The target is a DUF1801 domain-containing protein from a Verrucomicrobiota bacterium.

Target sequence: MTRWRSEVQVLYGARRSVRKKSRRNALKQFLSVDDFISQAPREAQPKLRELRRWILSILPQAHEKIWYGVPFYHECGEVAGFSVAKHHISLGLGAGVLPAERRKKLEEMGYRTGQCTVQIRFDQKIPAALLRKMLTEKVRLNRSNR

Starting binder: MFYVQSEARLSDGTVIRLEHGDESDGGLWRVVIDPEGLVFVALNPFDALARFREQVAERLRRIRAAQ

Computed backbone of the complex, before any changes:
């Protein structure tokens, strides 16, 4: 029987990916969230810094790290992360806080959404009130599931 | 080309992979489930990771239910 574990004991089978495919353009390696932001497109950098500061203001106890090539924030489990695309930031939210109703509300407010993401264009405001609710709710969920 | 970022091998022989595509594949992410042949695509690692975890959890539930 195989069990899921935090770092991927099951993922030890990553042997397929390590078969000499030392591709230069696999996941880009960043030393820190500062490094990630400094290498992002110039037009994205102010919004990325704004989002990072906003997340940390809500989650002052969160652990900030690079995971899967992007910034992630952990507090009793995964809470949030972000990535950058050509014309927007994708804010990733931990499971359980972006149900269909919240996705619909965000889309009515002008944000595109995915299953666990909210896209924020570089000139869009961060939808602070709704996202604060989701971030704080995720921390409570993480604590109750421990 | 897609590169495996995470992989779960289950006791029923199912292999679930979280994969990242390079620029030739638009930088997309996907979750591949073999031998079933299911593929889920996502534009970012967050949606892909969520899908990956869902698919692993679902199959673990099936395996436990069969015991």
């Amino acid at each position: 029987m195989t069990r899921w574990r935090s770092e991927v004991q099951v993922l030890y089978g990553a042997r397929r990916s390590v078969r000499k495919k030392s591709r230069r353009n696999a996941l880009k390696q960043f030393l820190s969230v500062d490094d990630f932001i400094s290498q992002a497109p110039r037009e994205a950098q102010p919004k990325l810094r704004e989002l990072r500061r906003w997340i940390l203001s809500i989650l002052p106890q969160a652990h900030e790290k690079i995971w899967y090539g992007v910034p992630f924030y952990h507090e009793c489990g995964e809470v949030a992360g972000f990535s950058v695309a050509k014309h927007h930031i994708s804010l990733g939210l931990g499971a359980g806080v972006l149900p269909a109703e919240r996705r619909k509300k965000l889309e009515e407010m002008g944000y595109r959404t995915g299953q666990c993401t909210v896209q924020i264009r570089f000139d869009q405001k961060i939808p602070a009130a709704l996202l604060r609710k989701m971030l704080t709710e995720k921390v409570r969920l993480n604590r109750s599931n421990r | 080309m897609f590169y495996v970022q995470s992989e779960a091998r289950l006791s029923d022989g199912t292999v679930i992979r979280l994969e990242h595509g390079d620029e030739s594949d638009g930088g997309l992410w996907r979750v591949v489930i073999d031998p079933e042949g299911l593929v889920f695509v996502a534009l970012n690692p967050f949606d892909a990771l969520a899908r990956f975890r869902e698919q692993v959890a679902e199959r673990l539930r099936r395996i436990r239910a069969a015991q």

Every structure and every effect on binding here is a computed prediction, not a measurement.

The first step is D47H, and the predicted verdict is a much poorer binder. D47, in the binder's helix, hydrogen bonds to the backbone of target Q115 and C116 and to T117. With histidine, the binder gets no reliable placement. A carboxylate is good at accepting hydrogen bonds from backbone NH groups, and a bulky, mostly neutral ring is presumably a poor substitute.

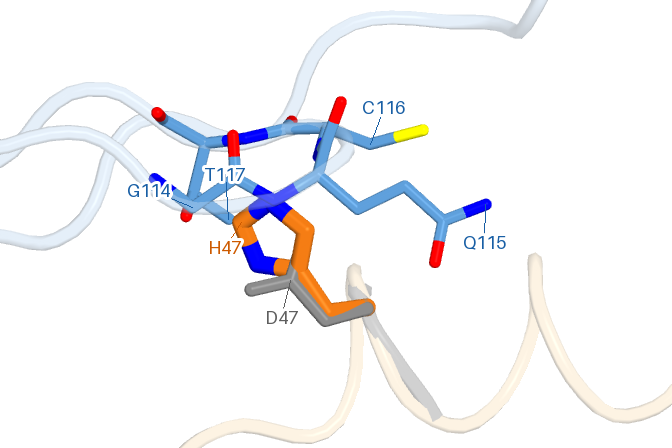
D47H overlaid on the earlier pose by target G114, Q115, C116 and T117, with the old side chain gray, the new one orange and target residues blue. These views use one predicted model apiece and draw its polar contacts as dashes; the discussion ignores those that don't recur across predictions.

D47N on the target: probably a large impairment. Asparagine is nearly the same shape as aspartate, yet the pose again becomes uncertain. It loses the charge and swaps an acceptor oxygen for a donor NH2, which suggests that this target loop needs the carboxylate itself.

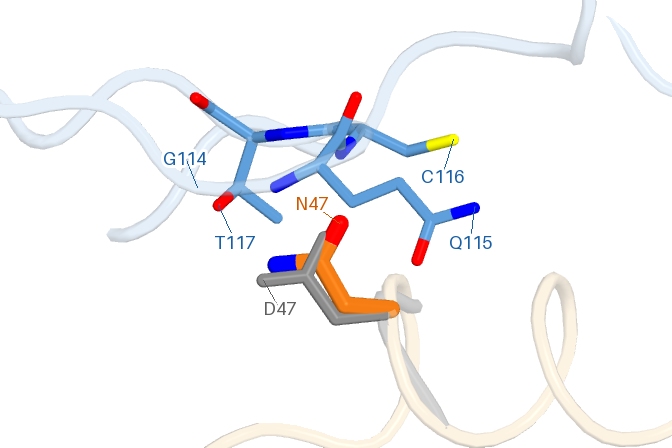
D47N overlaid on the earlier pose beside target Q115, C116 and T117.

With F46L, predicted binding weakens sharply. The binder's F46 lies against target V70, F72, G81, F82, S83, G92 and T117, and the leucine variant cannot be placed with confidence. Glycines leave room on a sheet for a flat ring to lie close, and a smaller, branched side chain probably cannot fill that space.

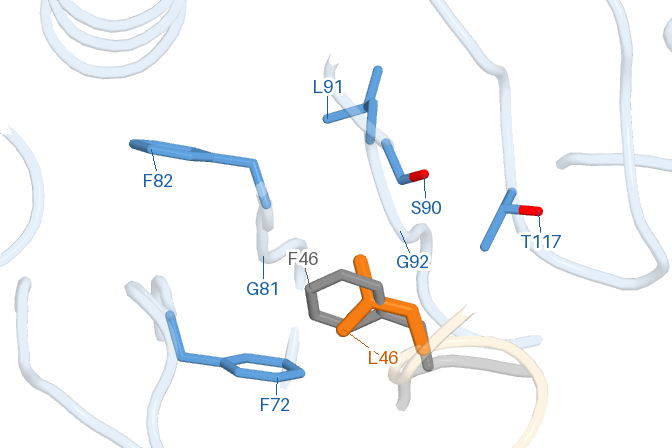
F46L with target F72, G81, F82, G92 and T117.

The computed effect of L49V on target engagement is an improvement, so it becomes the running best. Valine keeps leucine's packing against target W67 and Y68, and the binder's F46 now reaches W67 too. The shorter side chain may let the helix settle more snugly against these aromatics.

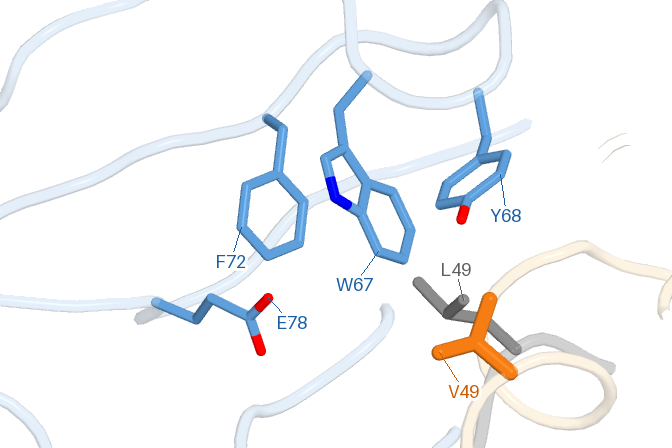
L49V among target W67, Y68, F72 and E78.

For D25F, the predicted verdict is an equivalent binder. Neither side chain makes a lasting target contact from this binder loop. Binder S6 picks up a hydrogen bond to the backbone of target L11, without evident benefit, and the change is not kept.

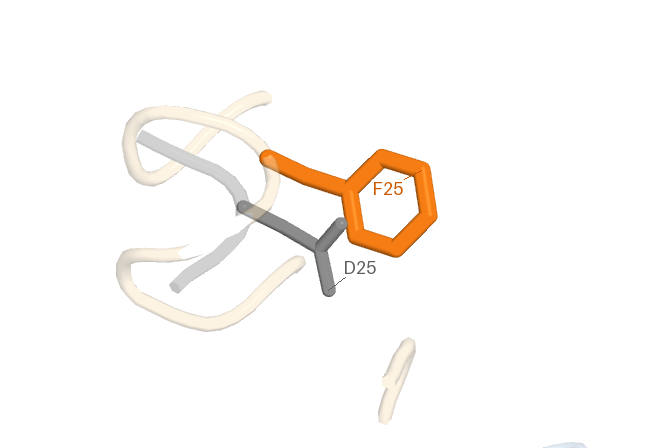
D25F, with no target residue near enough to draw.

L10A+D47E+Q67K on the target: probably a large impairment. Binder position 10 goes from packing on target V8 to grazing E7 and V8, while K67 gains a salt bridge to target E7. The binder's E47 still hydrogen bonds to T117, but its backbone partner switches from C116 to Q115. These contacts don't explain so large a drop, and no single change can be blamed.

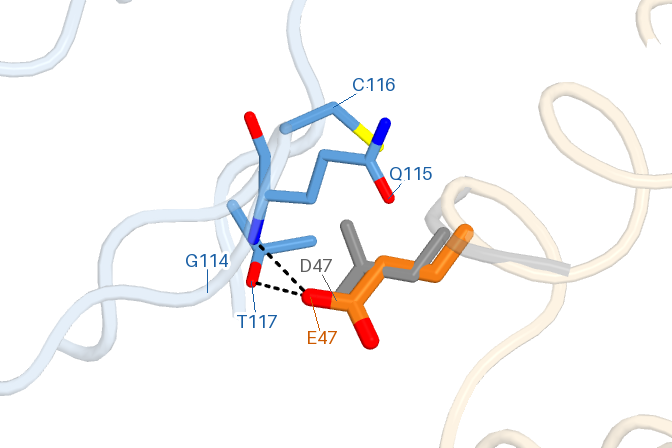
D47E beside target G114, Q115, C116 and T117.

With Y3H+Q5Y+F46E, predicted binding falls steeply, and no dependable pose remains. In the running best, binder Y3 rests on target R16, and binder Q5 pairs with the backbone of G13 and touches A14 and Y68. Putting a charge into the largely nonpolar site of binder F46 is the obvious suspect, though this step cannot separate the changes.

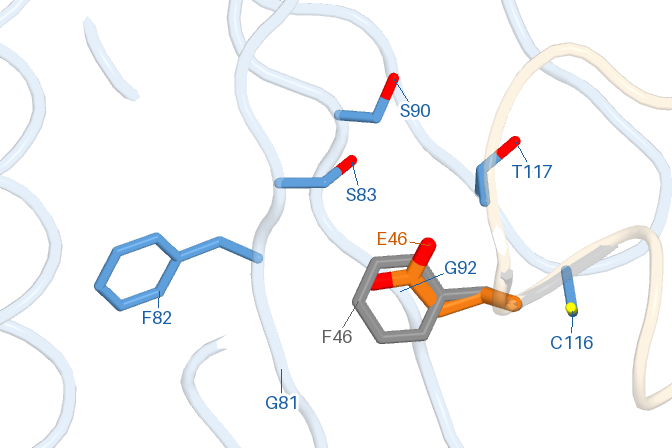
F46E overlaid on the earlier pose by target G81, F82, S83, G92 and T117.

The computed effect of L43D is better engagement, and it is carried forward. Leucine in this binder loop has no steady partner, whereas aspartate brushes target H88 and Q119 as the pose shifts. A polar group may suit those neighbors better, but such light contact is a thin explanation.

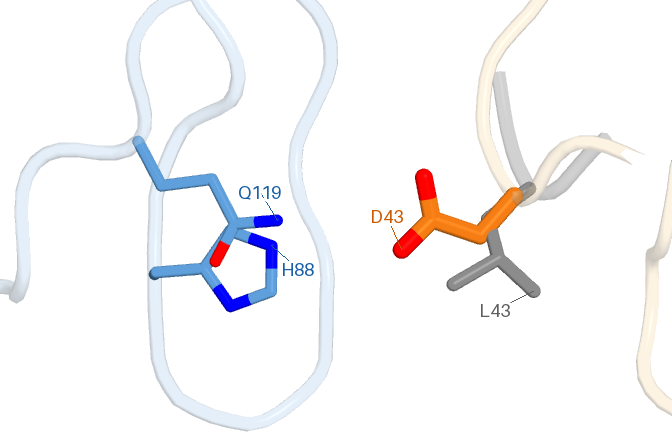
L43D near target H88 and Q119.

For H20G, the prediction is an equivalent binder. Removing the side chain loses most of the packing against target L27. Meanwhile the pose moves and binder M1, F2 and Y3 meet target R23, F2 through a backbone hydrogen bond. The gains may offset the loss, and H20 stays.

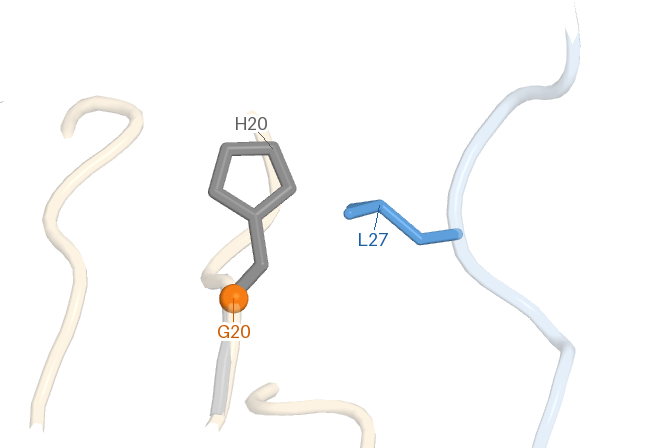
H20G by target L27, with the old binder overlaid on the new pose.

N44Q on the target: probably a large impairment. N44, just before the binder's helix, only skims target S83, S90 and T117, yet glutamine leaves the pose unresolved. Those contacts don't account for it. Asparagine often caps the start of a helix, so the longer side chain might unsettle the turn carrying binder F46 and D47.

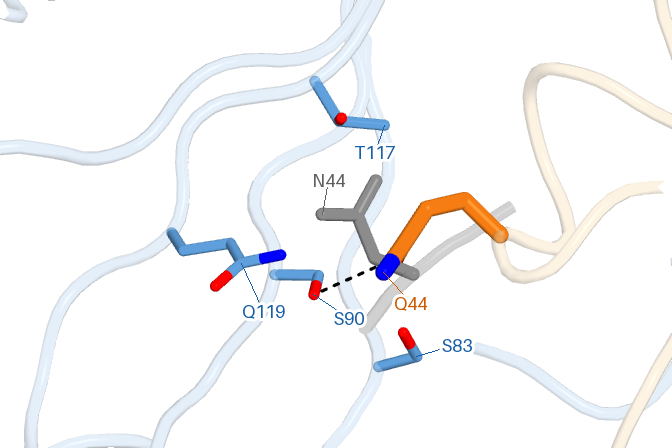
N44Q near target S83, S90, T117 and Q119.

With G21P+S24T+D25F, predicted binding improves, and this becomes the running best. The pose shifts, and a previously idle binder loop engages: T24 meets target K28 and F30, and F25 nestles against F30, F36, Q39, A40 and P41, a patch well suited to an aromatic ring. Binder position 21 gives up a faint contact with target A26, and binder Q5 leaves target L27.

D25F alone made no difference on an earlier design, so the ring seems to need the right setting. Proline may shape the loop to present it, but L43D has also arrived since then, and the credit stays with the combination.

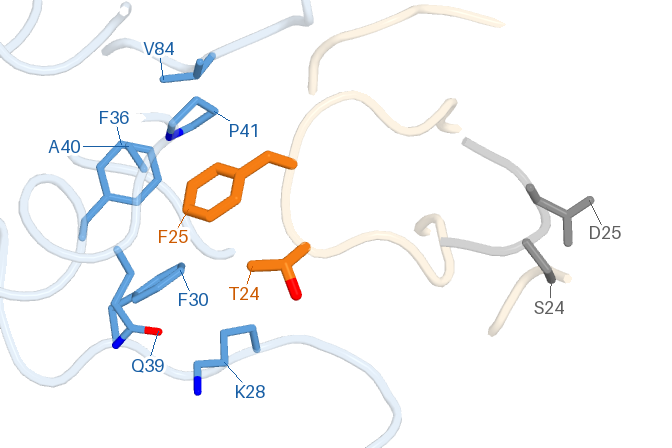
S24T and D25F with target K28, F30, F36, Q39, A40 and P41, the old binder overlaid on the new pose.

The computed effect of D47E by itself is comparable engagement, so aspartate stays. Glutamate keeps the hydrogen bonds to target Q115, C116 and T117 and adds one to the T117 backbone, while the pose shifts and binder H20 loses target A26. Set beside histidine and asparagine, this suggests that the carboxylate matters more than its reach. The earlier drop with L10A+D47E+Q67K may therefore reflect the other changes or the different background.

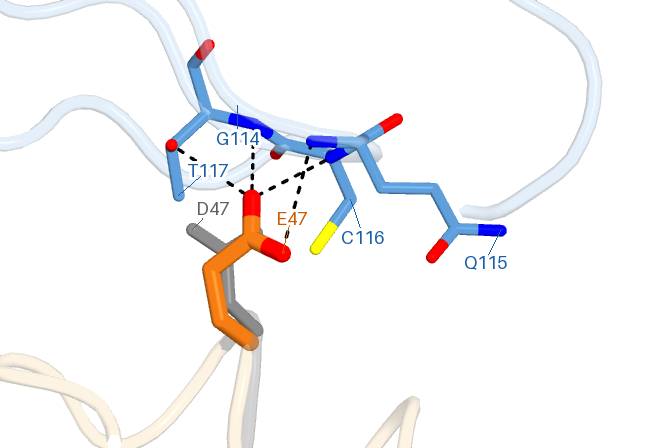
D47E with target G114, Q115, C116 and T117.

For L18W, the predicted verdict is a poorer binder. Tryptophan on this binder strand still contacts target Y68, as leucine does, but the pose moves and binder V49 loses its hold on that tyrosine. The larger ring probably crowds a spot that several binder side chains share.

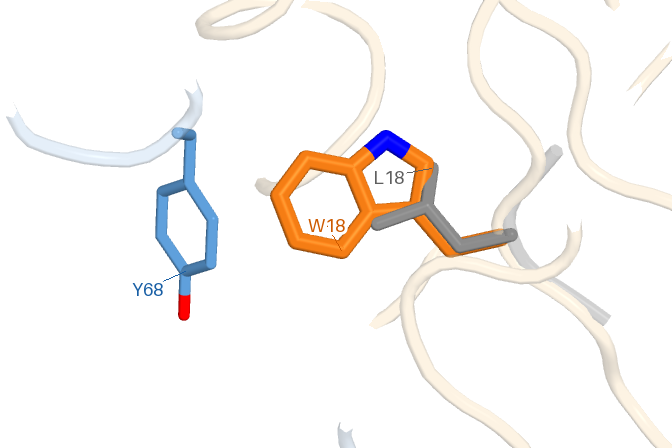
L18W against target Y68.

S11R on the target: probably a wash. Neither residue holds a target contact from this binder loop. In the shifted pose, binder E7 forms a salt bridge with target R15, but binder R9 also comes close to that positive charge. The effects may cancel, and the change is dropped.

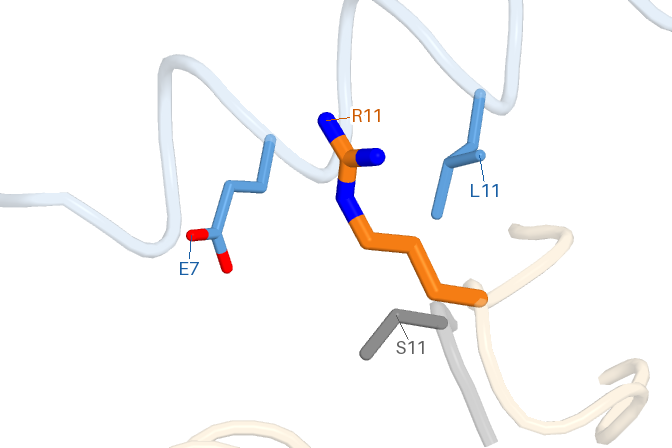
S11R near target E7 and L11.

With Q55E, predicted binding holds steady. The pose shifts, but this position on the binder's helix has no consistent target contact before or after, so the new charge has no evident partner. Q55 stays.

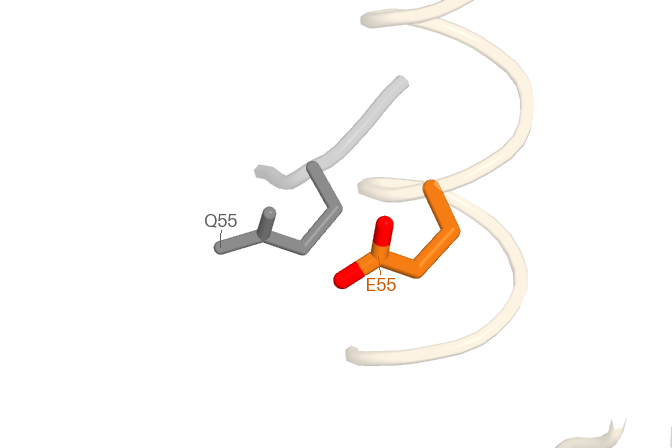
Q55E, with no target residue close enough to show.

The computed effect of E7S is engagement on a par with the running best, and it is not kept. Despite some movement of the pose, neither side chain on this binder strand engages the target steadily, so removing the charge appears to cost nothing.

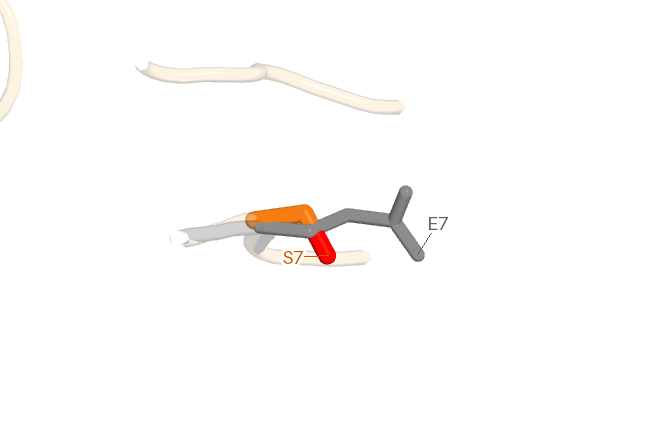
E7S with the old binder overlaid on the new pose and no target residue in drawing range.

For L10S, the prediction is an equivalent binder. Binder L10 has no stable target contact in the running best, and serine only grazes target E7. The pose shifts and binder H20 slips off target A26, apparently at little cost. Leucine stays.

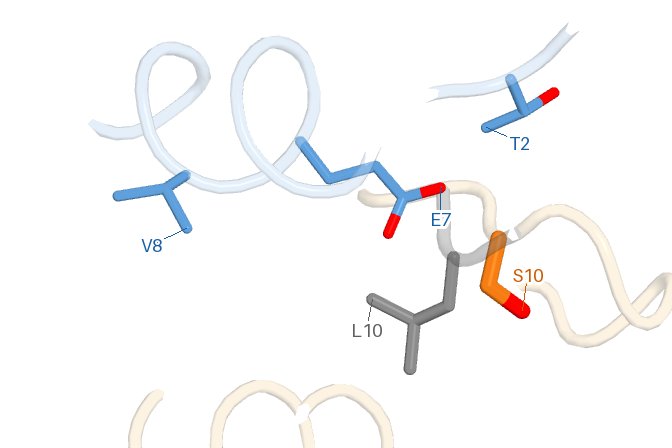
L10S near target T2, E7 and V8.

F46Y on the target: a probable impairment. Tyrosine keeps most of the ring's packing and hydrogen bonds to the backbone of target P71 and F82, but loses W67 and T117. As the pose shifts, binder Y3, S6 and N44 gain contacts with target L27, Y68 and T117 respectively, while binder H20 loses A26 and binder W29 loses L27 and Y68. Accommodating the hydroxyl seems to cost more than its hydrogen bonds return, though keeping a ring is less damaging than switching to leucine.

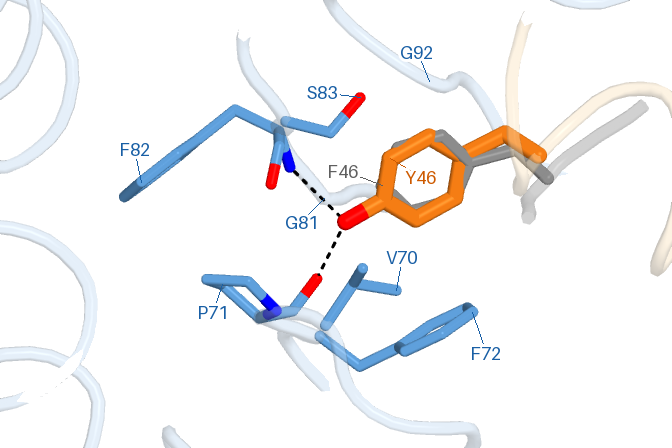
F46Y among target V70, P71, F72, G81, F82, S83 and G92.

The overall best carries G21P+S24T+D25F+L43D+L49V. It is predicted to bind far better than the starting design, with a confidently modelled interface.

Final binder: MFYVQSEARLSDGTVIRLEHPDETFGGLWRVVIDPEGLVFVADNPFDAVARFREQVAERLRRIRAAQ

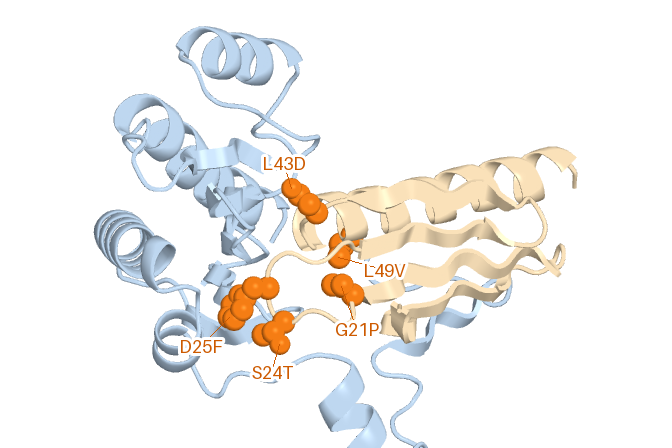
The final complex, with the target pale blue, the binder pale orange and the side chains that differ from the start as orange spheres.

For this target, the predictions favor an interface built around the start of the binder's helix. Position 46 wants phenylalanine, lying over target G81 and G92 beside V70 and F72. Position 47 wants a carboxylate, aspartate or apparently glutamate, for the target loop from G114 to T117. Just ahead of them, keep asparagine at 44, and prefer aspartate to leucine at 43.

Around target W67 and Y68, the predictions favor modest nonpolar side chains, valine at binder 49 and leucine at 18, alongside binder W29. The binder loop with P21, T24 and F25 is best taken as a unit, placing a ring against target F30, F36 and P41 while binder G26 pairs with the backbone of target V84. Binder R53 forms a salt bridge with target E78, though no step tests it.

The changes predicted to hurt are leucine or tyrosine at binder 46, and probably a charge there too, histidine or asparagine at 47, glutamine at 44 and tryptophan at 18. Binder positions 7, 10, 11, 20 and 55 tolerate the single changes tried, with no predicted gain.